Interviewer: The target is an Hpt domain-containing protein from Abyssibacter: MNQQPACDLVALQELLGDASVVQEICRLFLSSSSEARAGMEHHAQTGDDRAFAREAHKLKGICGNVQAIRLRGICEELELSSESLPSRWTRLQPALDRELTLVRGLIKSTVGN

The starting antibody Fv is: VH: QVQLVQSGAEVKKPGSSVKVSCKASGGSVSFFAISWVRQAPGQGLEWMGWISSMYGAINYAQKFQGRVIITADESSNTAYMELNSLKSEDTAVYYCAKPYPVFVPDEDFLLLLPSSIWGQGTMVTVSS VL: DIVLTQTPLSLPVSLGDQASISCRSSQSLLYSDGNNYLHWYLQKPGQSPKLLIYKASNRASGVPDRFSGSGSGTDFTLKISRVEAEDLGVYFCSQTLRPDSVTFGAGTKLELK

The two are predicted to dock like this:
């Protein structure tokens, strides 16, 4: 079991020193992760491996913005694995969705309301 | 808090090379970026390049392409800038700094946000 | 490369004065996210540069509210509403619109009359 948090927004706040910038990055994560996740689902259904890999690449990148290292690793494997798209999607989708839910939950609590 | 501590001053002859180190503490060079900026005496600031191991990104300013090598070593938590074929106009204070790269998914590239985290500077004097 | 032109190059002031420093860019610094990637630094003698303003108008952490940044596109201004002794030094504008091309203005020296 990985002992690191799902993402490290405290470290991000220390790096940037401005809560409004952190909130901008968090809002980008929430909107972009929803789009990328929906895109991955669509392209897995149509068998478009290249488009699927592009969506996984986008999600991987925005995980770096919030330092979501475990989720980023899952995205990287979805992007780069030599395993067939149906096989790797079936194998990795449960972990992707679990980690994405954790990261989005933390980020939503940071953005507030 | 991340801190950046640079190697000491150096005096070099034209045609030689210099390698300036930038040791990080309070964080890992594996997870943040290091940028290099120089300032000749009485002159302004000049960007040389940056590296991010997390994003697998290295960018060099066009002026220094082919003469500068920027690296990061996780085991020593240290970034390096090597400048080759030194000339007298390379006399400057060399700074490392910690920008914050932001991945922009619609454009598939990184934007840089600045920060206040800078090394103390390393004076490199090139004289014959 | 994007050229940044600062004016004036030297700005003599008395303590308590308002000061205004201009930075004009050879190209628009407005990115498609609606932000201008123009930043301001202060460098005191013998010190590393210190970030004051990022993305045209956002004060960095710990920067007093007498500093304000404004502008968009190609024309940007840094204002100091009431100059104090610790504000003396050289001010640089910088742009980070592209990750492979970072540039600085030549600097504006804020000094006592």
């Amino acid at each position: 079991m990985n002992q690191q948090p799902a993402c490290d927004l405290v470290a991000l706040q220390e790096l940037l020193g401005d809560a409004s910038v952190v909130q901008e990055i968090c809002r980008l994560f929430l909107s972009s992760s929803s789009e990328a996740r929906a895109g991955m689902e669509h392209h897995a259904q149509t068998g478009d491996d290249r488009a699927f890999a592009r969506e996984a690449h986008k999600l991987k990148g925005i995980c770096g913005n919030v330092q979501a290292i475990r989720l980023r690793g899952i995205c990287e494997e979805l992007e780069l694995s030599s395993e067939s798209l149906p096989s790797r999607w079936t194998r990795l989708q449960p972990a992707l969705d679990r980690e994405l839910t954790l990261v989005r939950g933390l980020i939503k609590s940071t953005v507030g309301n | 808090q991340v801190q950046l501590v640079q190697s000491g001053a150096e005096v070099k002859k034209p045609g030689s090379s210099v390698k300036v180190s930038c040791k990080a503490s309070g964080g890992s060079v594996s997870f943040f970026a290091i940028s290099w900026v120089r300032q000749a005496p009485g002159q302004g600031l000049e960007w040389m390049g940056w590296i991010s191991s997390m994003y697998g990104a290295i960018n060099y300013a066009q002026k220094f392409q082919g003469r500068v090598i920027i690296t990061a070593d996780e085991s020593s938590n240290t970034a390096y800038m090597e400048l080759n074929s030194l000339k007298s106009e390379d006399t400057a204070v060399y700074y490392c700094a910690k920008p914050y790269p932001v991945f922009v998914p619609d454009e598939d590239f990184l934007l840089l946000l600045p920060s206040s985290i800078w090394g103390q500077g390393t004076m490199v004097t090139v004289s014959s | 490369d994007i050229v940044l032109t600062q004016t004036p190059l030297s700005l003599p002031v008395s303590l308590g004065d308002q000061a205004s420093i201009s930075c004009r860019s050879s190209q628009s610094l407005l990115y498609s996210d609606g932000n201008n990637y123009l930043h301001w630094y202060l460098q005191k003698p013998g010190q590393s540069p210190k970030l004051l303003i990022y993305k045209a108008s956002n004060r960095a952490s710990g920067v007093p509210d007498r500093f304000s940044g404004s502008g968009s596109g190609t024309d940007f201004t840094l204002k100091i509403s009431r100059v104090e002794a610790e504000d003396l030094g050289v001010y640089f504008c910088s742009q980070t619109l592209r990750p492979d091309s970072v540039t600085f203005g030549a600097g504006t020296k804020l000094e006592l009359k």

All structures and binding effects here are computed, not measured.

Numbering each chain sequentially, what do heavy K98R, P105A and D108N do?

Designer: Predicted affinity is lower. In CDR-H3, heavy Pro105 rests against target Leu28, Lys58 and Ile62, while alanine only grazes the last two. Heavy Arg98 loses a faint contact with target Leu15, and heavy Asn108 keeps the hydrogen bond to target His57. Lost proline packing is a plausible cause.

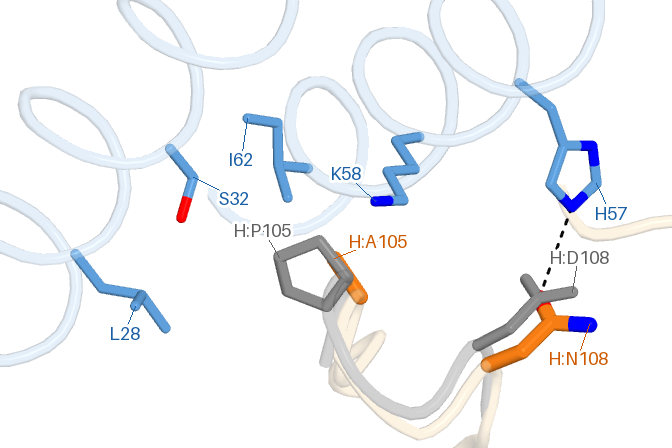
Heavy P105A and D108N near target Leu28, His57, Lys58 and Ile62, with old side chains gray, new ones orange and target residues blue. In every panel, a dashed line is a polar contact in that particular model; the text counts only contacts that most of the models share.

Interviewer: What about heavy Y100N and P105S with light Y54F?

Designer: Computed binding goes down sharply, and no reliable pose emerges. In the baseline, still the starting design, heavy Tyr100 touches target Leu12 and Leu15 and hydrogen-bonds to the target Asn65 backbone. Light Tyr54, in the framework, meets target Asp18 and Val21. The smaller, polar heavy-chain residues probably sacrifice hydrophobic contact.

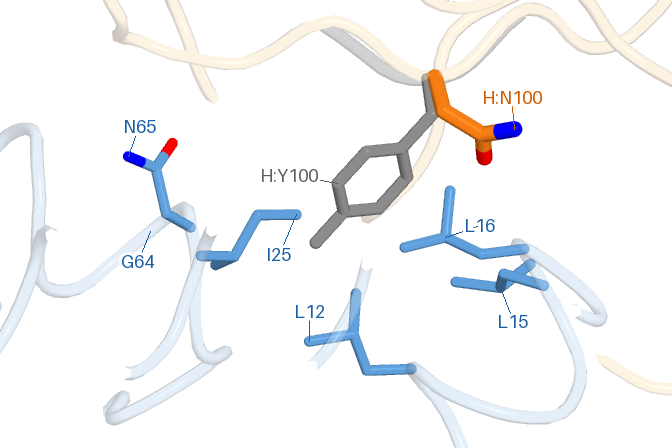
Heavy Y100N, overlaid on the earlier pose, with target Leu12, Leu15 and Asn65.

Interviewer: And heavy F103L with S115R?

Designer: This is a much poorer predicted binder. Heavy Phe103 lies against target Lys58 and Gly61, its backbone hydrogen-bonding to target Asn65, while heavy Ser115 brushes target Leu15. The variant cannot be placed confidently, and either losing the ring or adding a bulky charge could be responsible.

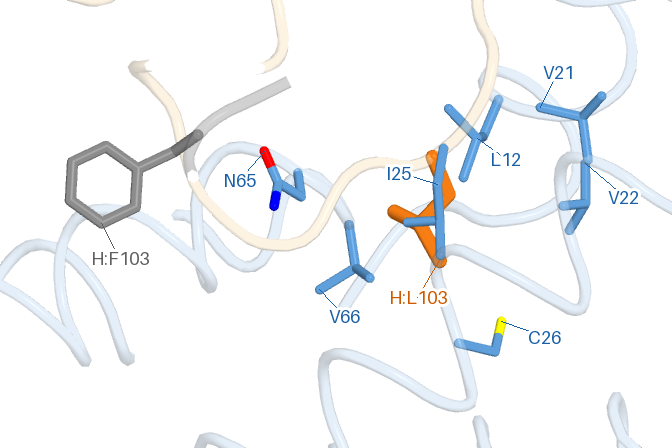
Heavy F103L, overlaid on the earlier pose, with target Val21, Ile25 and Asn65.

Interviewer: How do heavy Y100W, V102Q and F103Q fare?

Designer: Predicted affinity is far lower, with no dependable pose. Heavy Val102 originally skims target Ile25 and Asn65, between two aromatic contact residues. Enlarging one ring and introducing two polar amides may spoil this largely nonpolar fit.

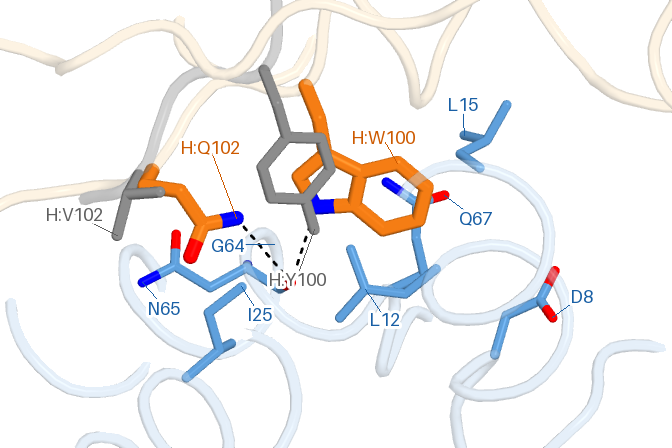
Heavy Y100W and V102Q with target Leu12, Leu15, Ile25 and Asn65.

Interviewer: What happens with heavy V102L and F103N?

Designer: Computed binding drops steeply, leaving the new contacts uncertain. Leucine preserves hydrophobic character, so I suspect the asparagine, which cannot offer a broad face to target Gly61.

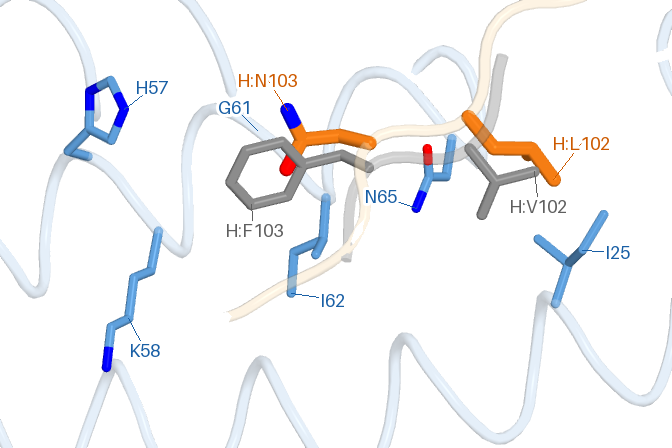
Heavy F103N and V102L with target Ile25, Lys58, Gly61 and Asn65.

Interviewer: And heavy Y100D and F103S with light R59S?

Designer: That is expected to be a much weaker binder, without a trustworthy pose. Light Arg59, in CDR-L2, has no stable target contact to lose, which points toward the removal of both heavy-chain rings.

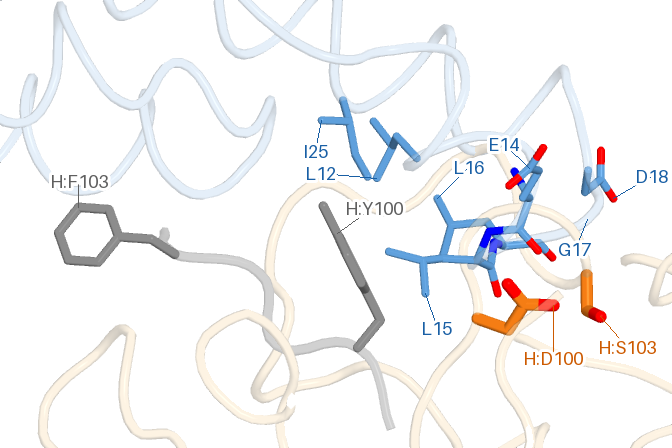
Heavy Y100D and F103S, overlaid on the earlier pose, with target Leu12, Leu15 and Leu16.

Interviewer: What does heavy F103I do alone?

Designer: Predicted affinity is much lower. This replacement alone leaves the pose unresolved, so hydrophobicity seems insufficient here. Glycine leaves a helix surface exposed, and a flat ring probably covers target Gly61 better than a branched chain does.

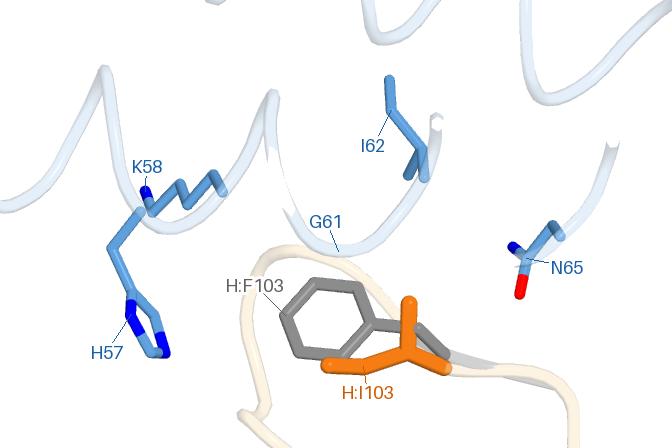
Heavy F103I with target Lys58, Gly61 and Asn65.

Interviewer: How about heavy F103L with light Y54S and R59V?

Designer: It is a far poorer predicted binder, with no convincing pose. Removing the light Tyr54 ring from target Asp18 and Val21 may contribute, but the result also fits a need for an aromatic at heavy 103.

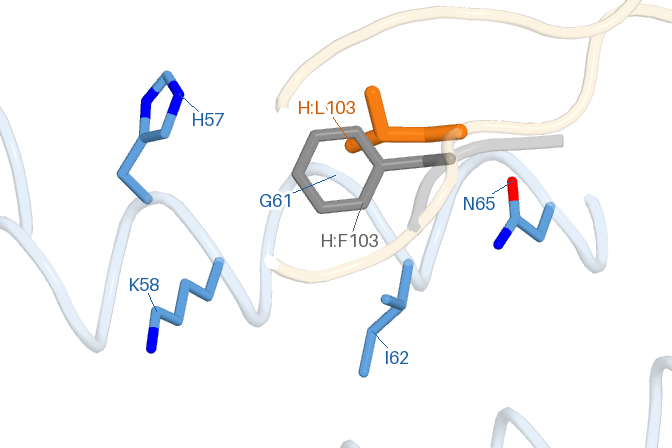
Heavy F103L with target Lys58, Gly61 and Ile62.

Interviewer: What does heavy F103Y do alone?

Designer: Computed binding goes up, and this becomes the baseline. Tyrosine keeps the contact with target Gly61 and the backbone hydrogen bond to target Asn65, while its packing shifts from target Lys58 to Ile62. Heavy Tyr55 loses its hydrogen bonds to target Asn65. Keeping the ring seems to preserve the fit, though the contacts don't clearly explain the gain.

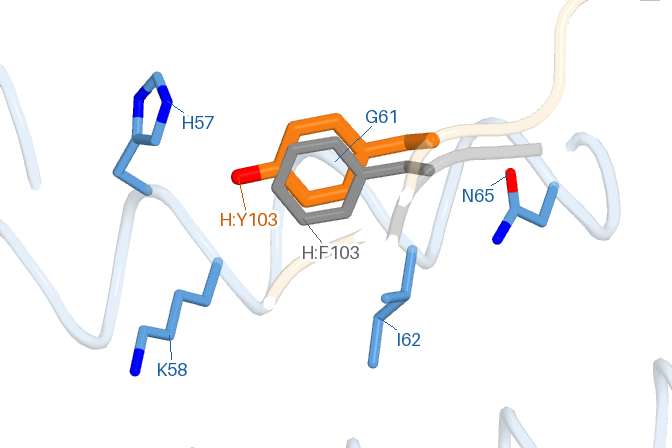
Heavy F103Y with target Lys58, Gly61, Ile62 and Asn65.

Interviewer: And heavy G56D with F109R?

Designer: Predicted affinity is higher, so both carry forward. In CDR-H2, heavy Asp56 replaces a noncontacting glycine and sits near target Glu76, a like charge. Heavy 109 has no steady contact before or after. Heavy Tyr55 regains its bonds to target Asn65 but loses one to the target Gly61 backbone, and light Tyr54 loses one to the target Leu16 backbone. Heavy Asp106 approaches another like charge, target Glu35. These mixed changes leave the improvement unexplained.

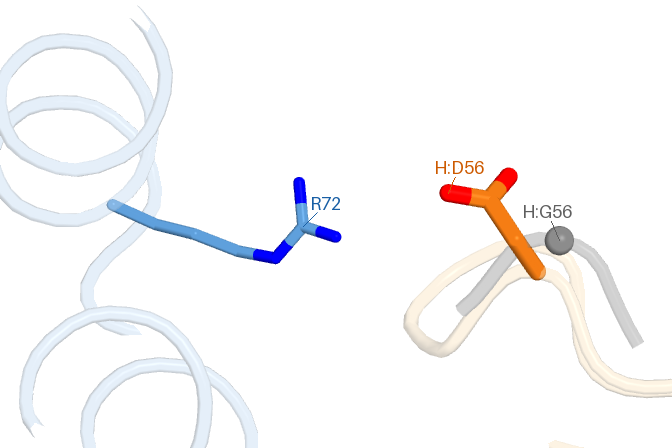
Heavy G56D with target Arg72.

Interviewer: What comes of heavy P105I?

Designer: Computed binding goes down substantially. Isoleucine still meets target Lys58 and Ile62 but misses target Leu28, and heavy Tyr103 loses the contact with target Lys58 that it has in this baseline. Proline's compact, rigid ring may both fit the site and shape the loop.

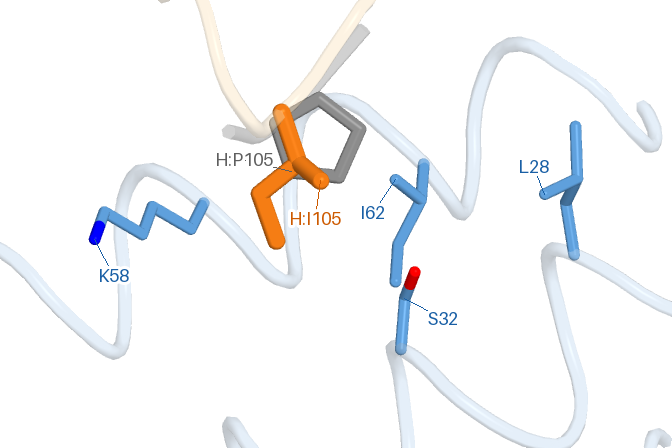
Heavy P105I with target Leu28, Lys58 and Ile62.

Interviewer: What about heavy F31K, Y55F and I58T?

Designer: The variant is a better predicted binder and becomes the baseline. In CDR-H1, heavy 31 trades contact with target Ile69 for packing and a backbone hydrogen bond with target Gln67. Heavy Phe55 gives up tyrosine's hydrogen bonds but covers target Gly61, Gly64 and Asn65. Neither residue at heavy 58 makes lasting contact.

Elsewhere, heavy Asp56 gains a salt bridge to target Arg72 as heavy Met54 stops packing there, while heavy Lys98 and Tyr100 reach target Leu15 and Ile25, respectively. The interface may settle better overall, but no single replacement can take the credit.

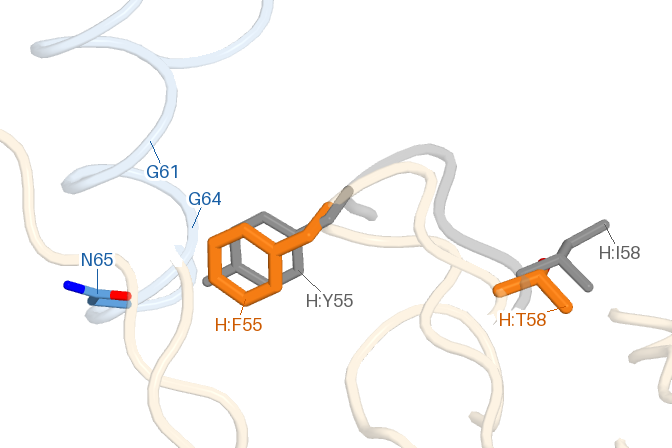
Heavy Y55F and I58T with target Gly61, Gly64 and Asn65.

Interviewer: How do heavy F55Y, V102L and P105W compare?

Designer: Predicted affinity is far lower. Heavy Trp105 reaches target Ser32 and Ala36 but loses target Leu28. Heavy Leu102 shifts from target Ile25 to Asn65, heavy Tyr55 packs only against target Gly64, and the salt bridge to target Arg72 disappears. The bulky tryptophan may displace the loops.

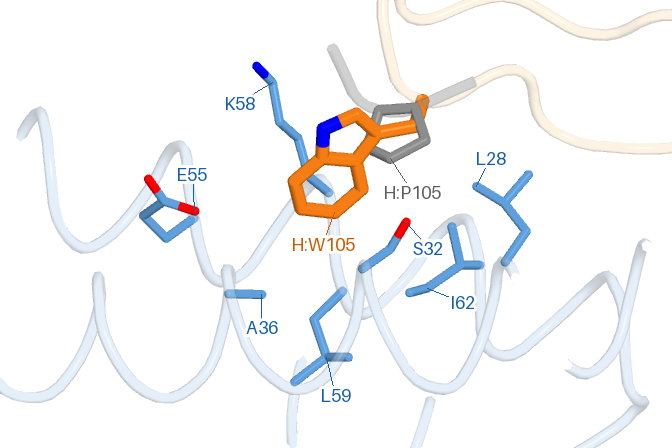
Heavy P105W with target Leu28, Ser32, Ala36, Lys58 and Ile62.

Interviewer: And heavy K98R, Y103I and P105V?

Designer: This is expected to be a much weaker binder, and its placement is uncertain. The replacements alter residues that meet target Leu15, Gly61 and Leu28, respectively. Isoleucine at heavy 103 is a likely contributor, given its earlier effect alone.

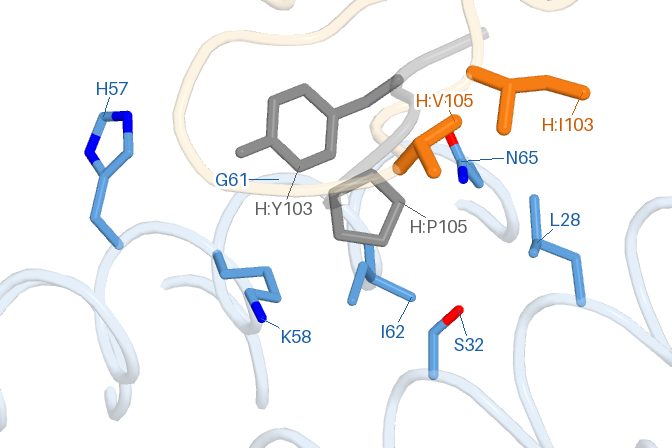
Heavy Y103I and P105V with target Leu28, Lys58, Gly61 and Ile62.

Interviewer: What happens with heavy K31F and F55Y?

Designer: Computed binding goes down. Heavy Phe31 moves its packing from target Gln67 back to Ile69, and heavy Tyr55 hydrogen-bonds to target Gly64 and Asn65. However, heavy Lys98 and Tyr100 lose their respective contacts with target Leu15 and Ile25. The added hydrogen bonds apparently don't repay the lost packing. At least one of heavy Lys31 and Phe55 therefore seems useful.

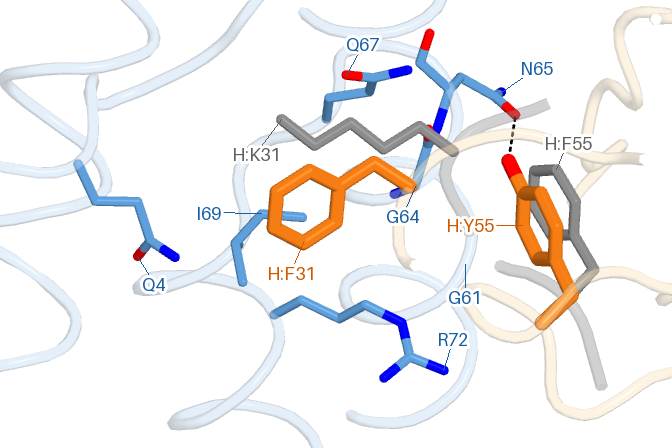
Heavy F55Y and K31F with target Gly64, Asn65, Gln67 and Ile69.

Interviewer: And heavy F32L with F55H?

Designer: Predicted affinity is about unchanged, so the baseline stays. Heavy Leu32 loses a slight contact with target Leu15, and heavy His55 only skims the patch phenylalanine covers. Heavy Tyr100 loses target Ile25, but new packing of heavy Tyr103 on target Ile62 and heavy Ile117 on target Leu15 may compensate.

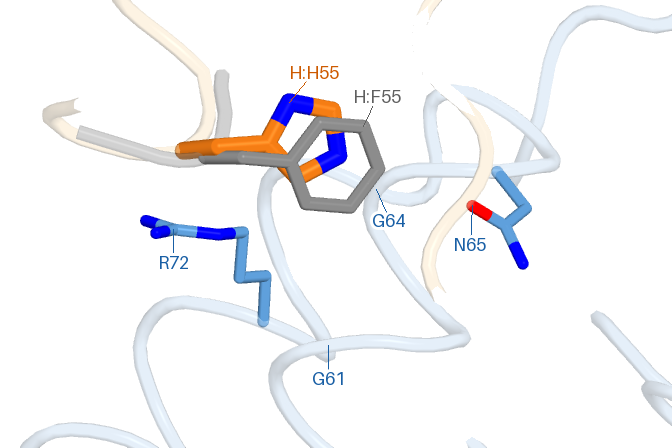
Heavy F55H with target Gly61, Gly64, Asn65 and Arg72.

Interviewer: Which design is best overall?

Designer: The one carrying heavy F31K, Y55F, G56D, I58T, F103Y and F109R, a far better predicted binder than the start. Its sequence is: VH: QVQLVQSGAEVKKPGSSVKVSCKASGGSVSKFAISWVRQAPGQGLEWMGWISSMFDATNYAQKFQGRVIITADESSNTAYMELNSLKSEDTAVYYCAKPYPVYVPDEDRLLLLPSSIWGQGTMVTVSS VL: DIVLTQTPLSLPVSLGDQASISCRSSQSLLYSDGNNYLHWYLQKPGQSPKLLIYKASNRASGVPDRFSGSGSGTDFTLKISRVEAEDLGVYFCSQTLRPDSVTFGAGTKLELK

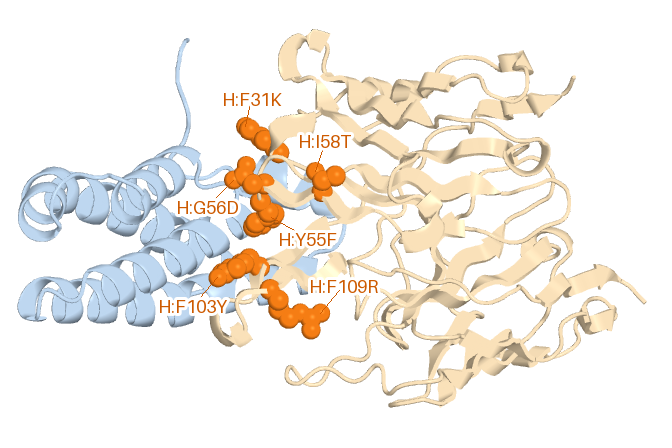
The final complex, with the target pale blue, the binder pale orange and side chains that differ from the start as orange spheres.

Interviewer: What does this target want from a binder?

Designer: The predictions favor an aromatic ring at heavy 103, preferably tyrosine, over target Gly61, and proline at heavy 105 against target Leu28, Lys58 and Ile62. They also support heavy Tyr100 on the hydrophobic patch around target Leu12 and Leu15, though it is never replaced alone.

Heavy Lys31 and Phe55 are favored as a pair, meeting target Gln67 and the surface around target Gly64. The best model also has salt bridges from heavy Asp56 to target Arg72 and light Lys55 to target Glu24, whose separate value is untested. The predictions argue against branched or small polar side chains at heavy 103, replacing heavy Pro105, and trading packing for extra hydrogen bonds.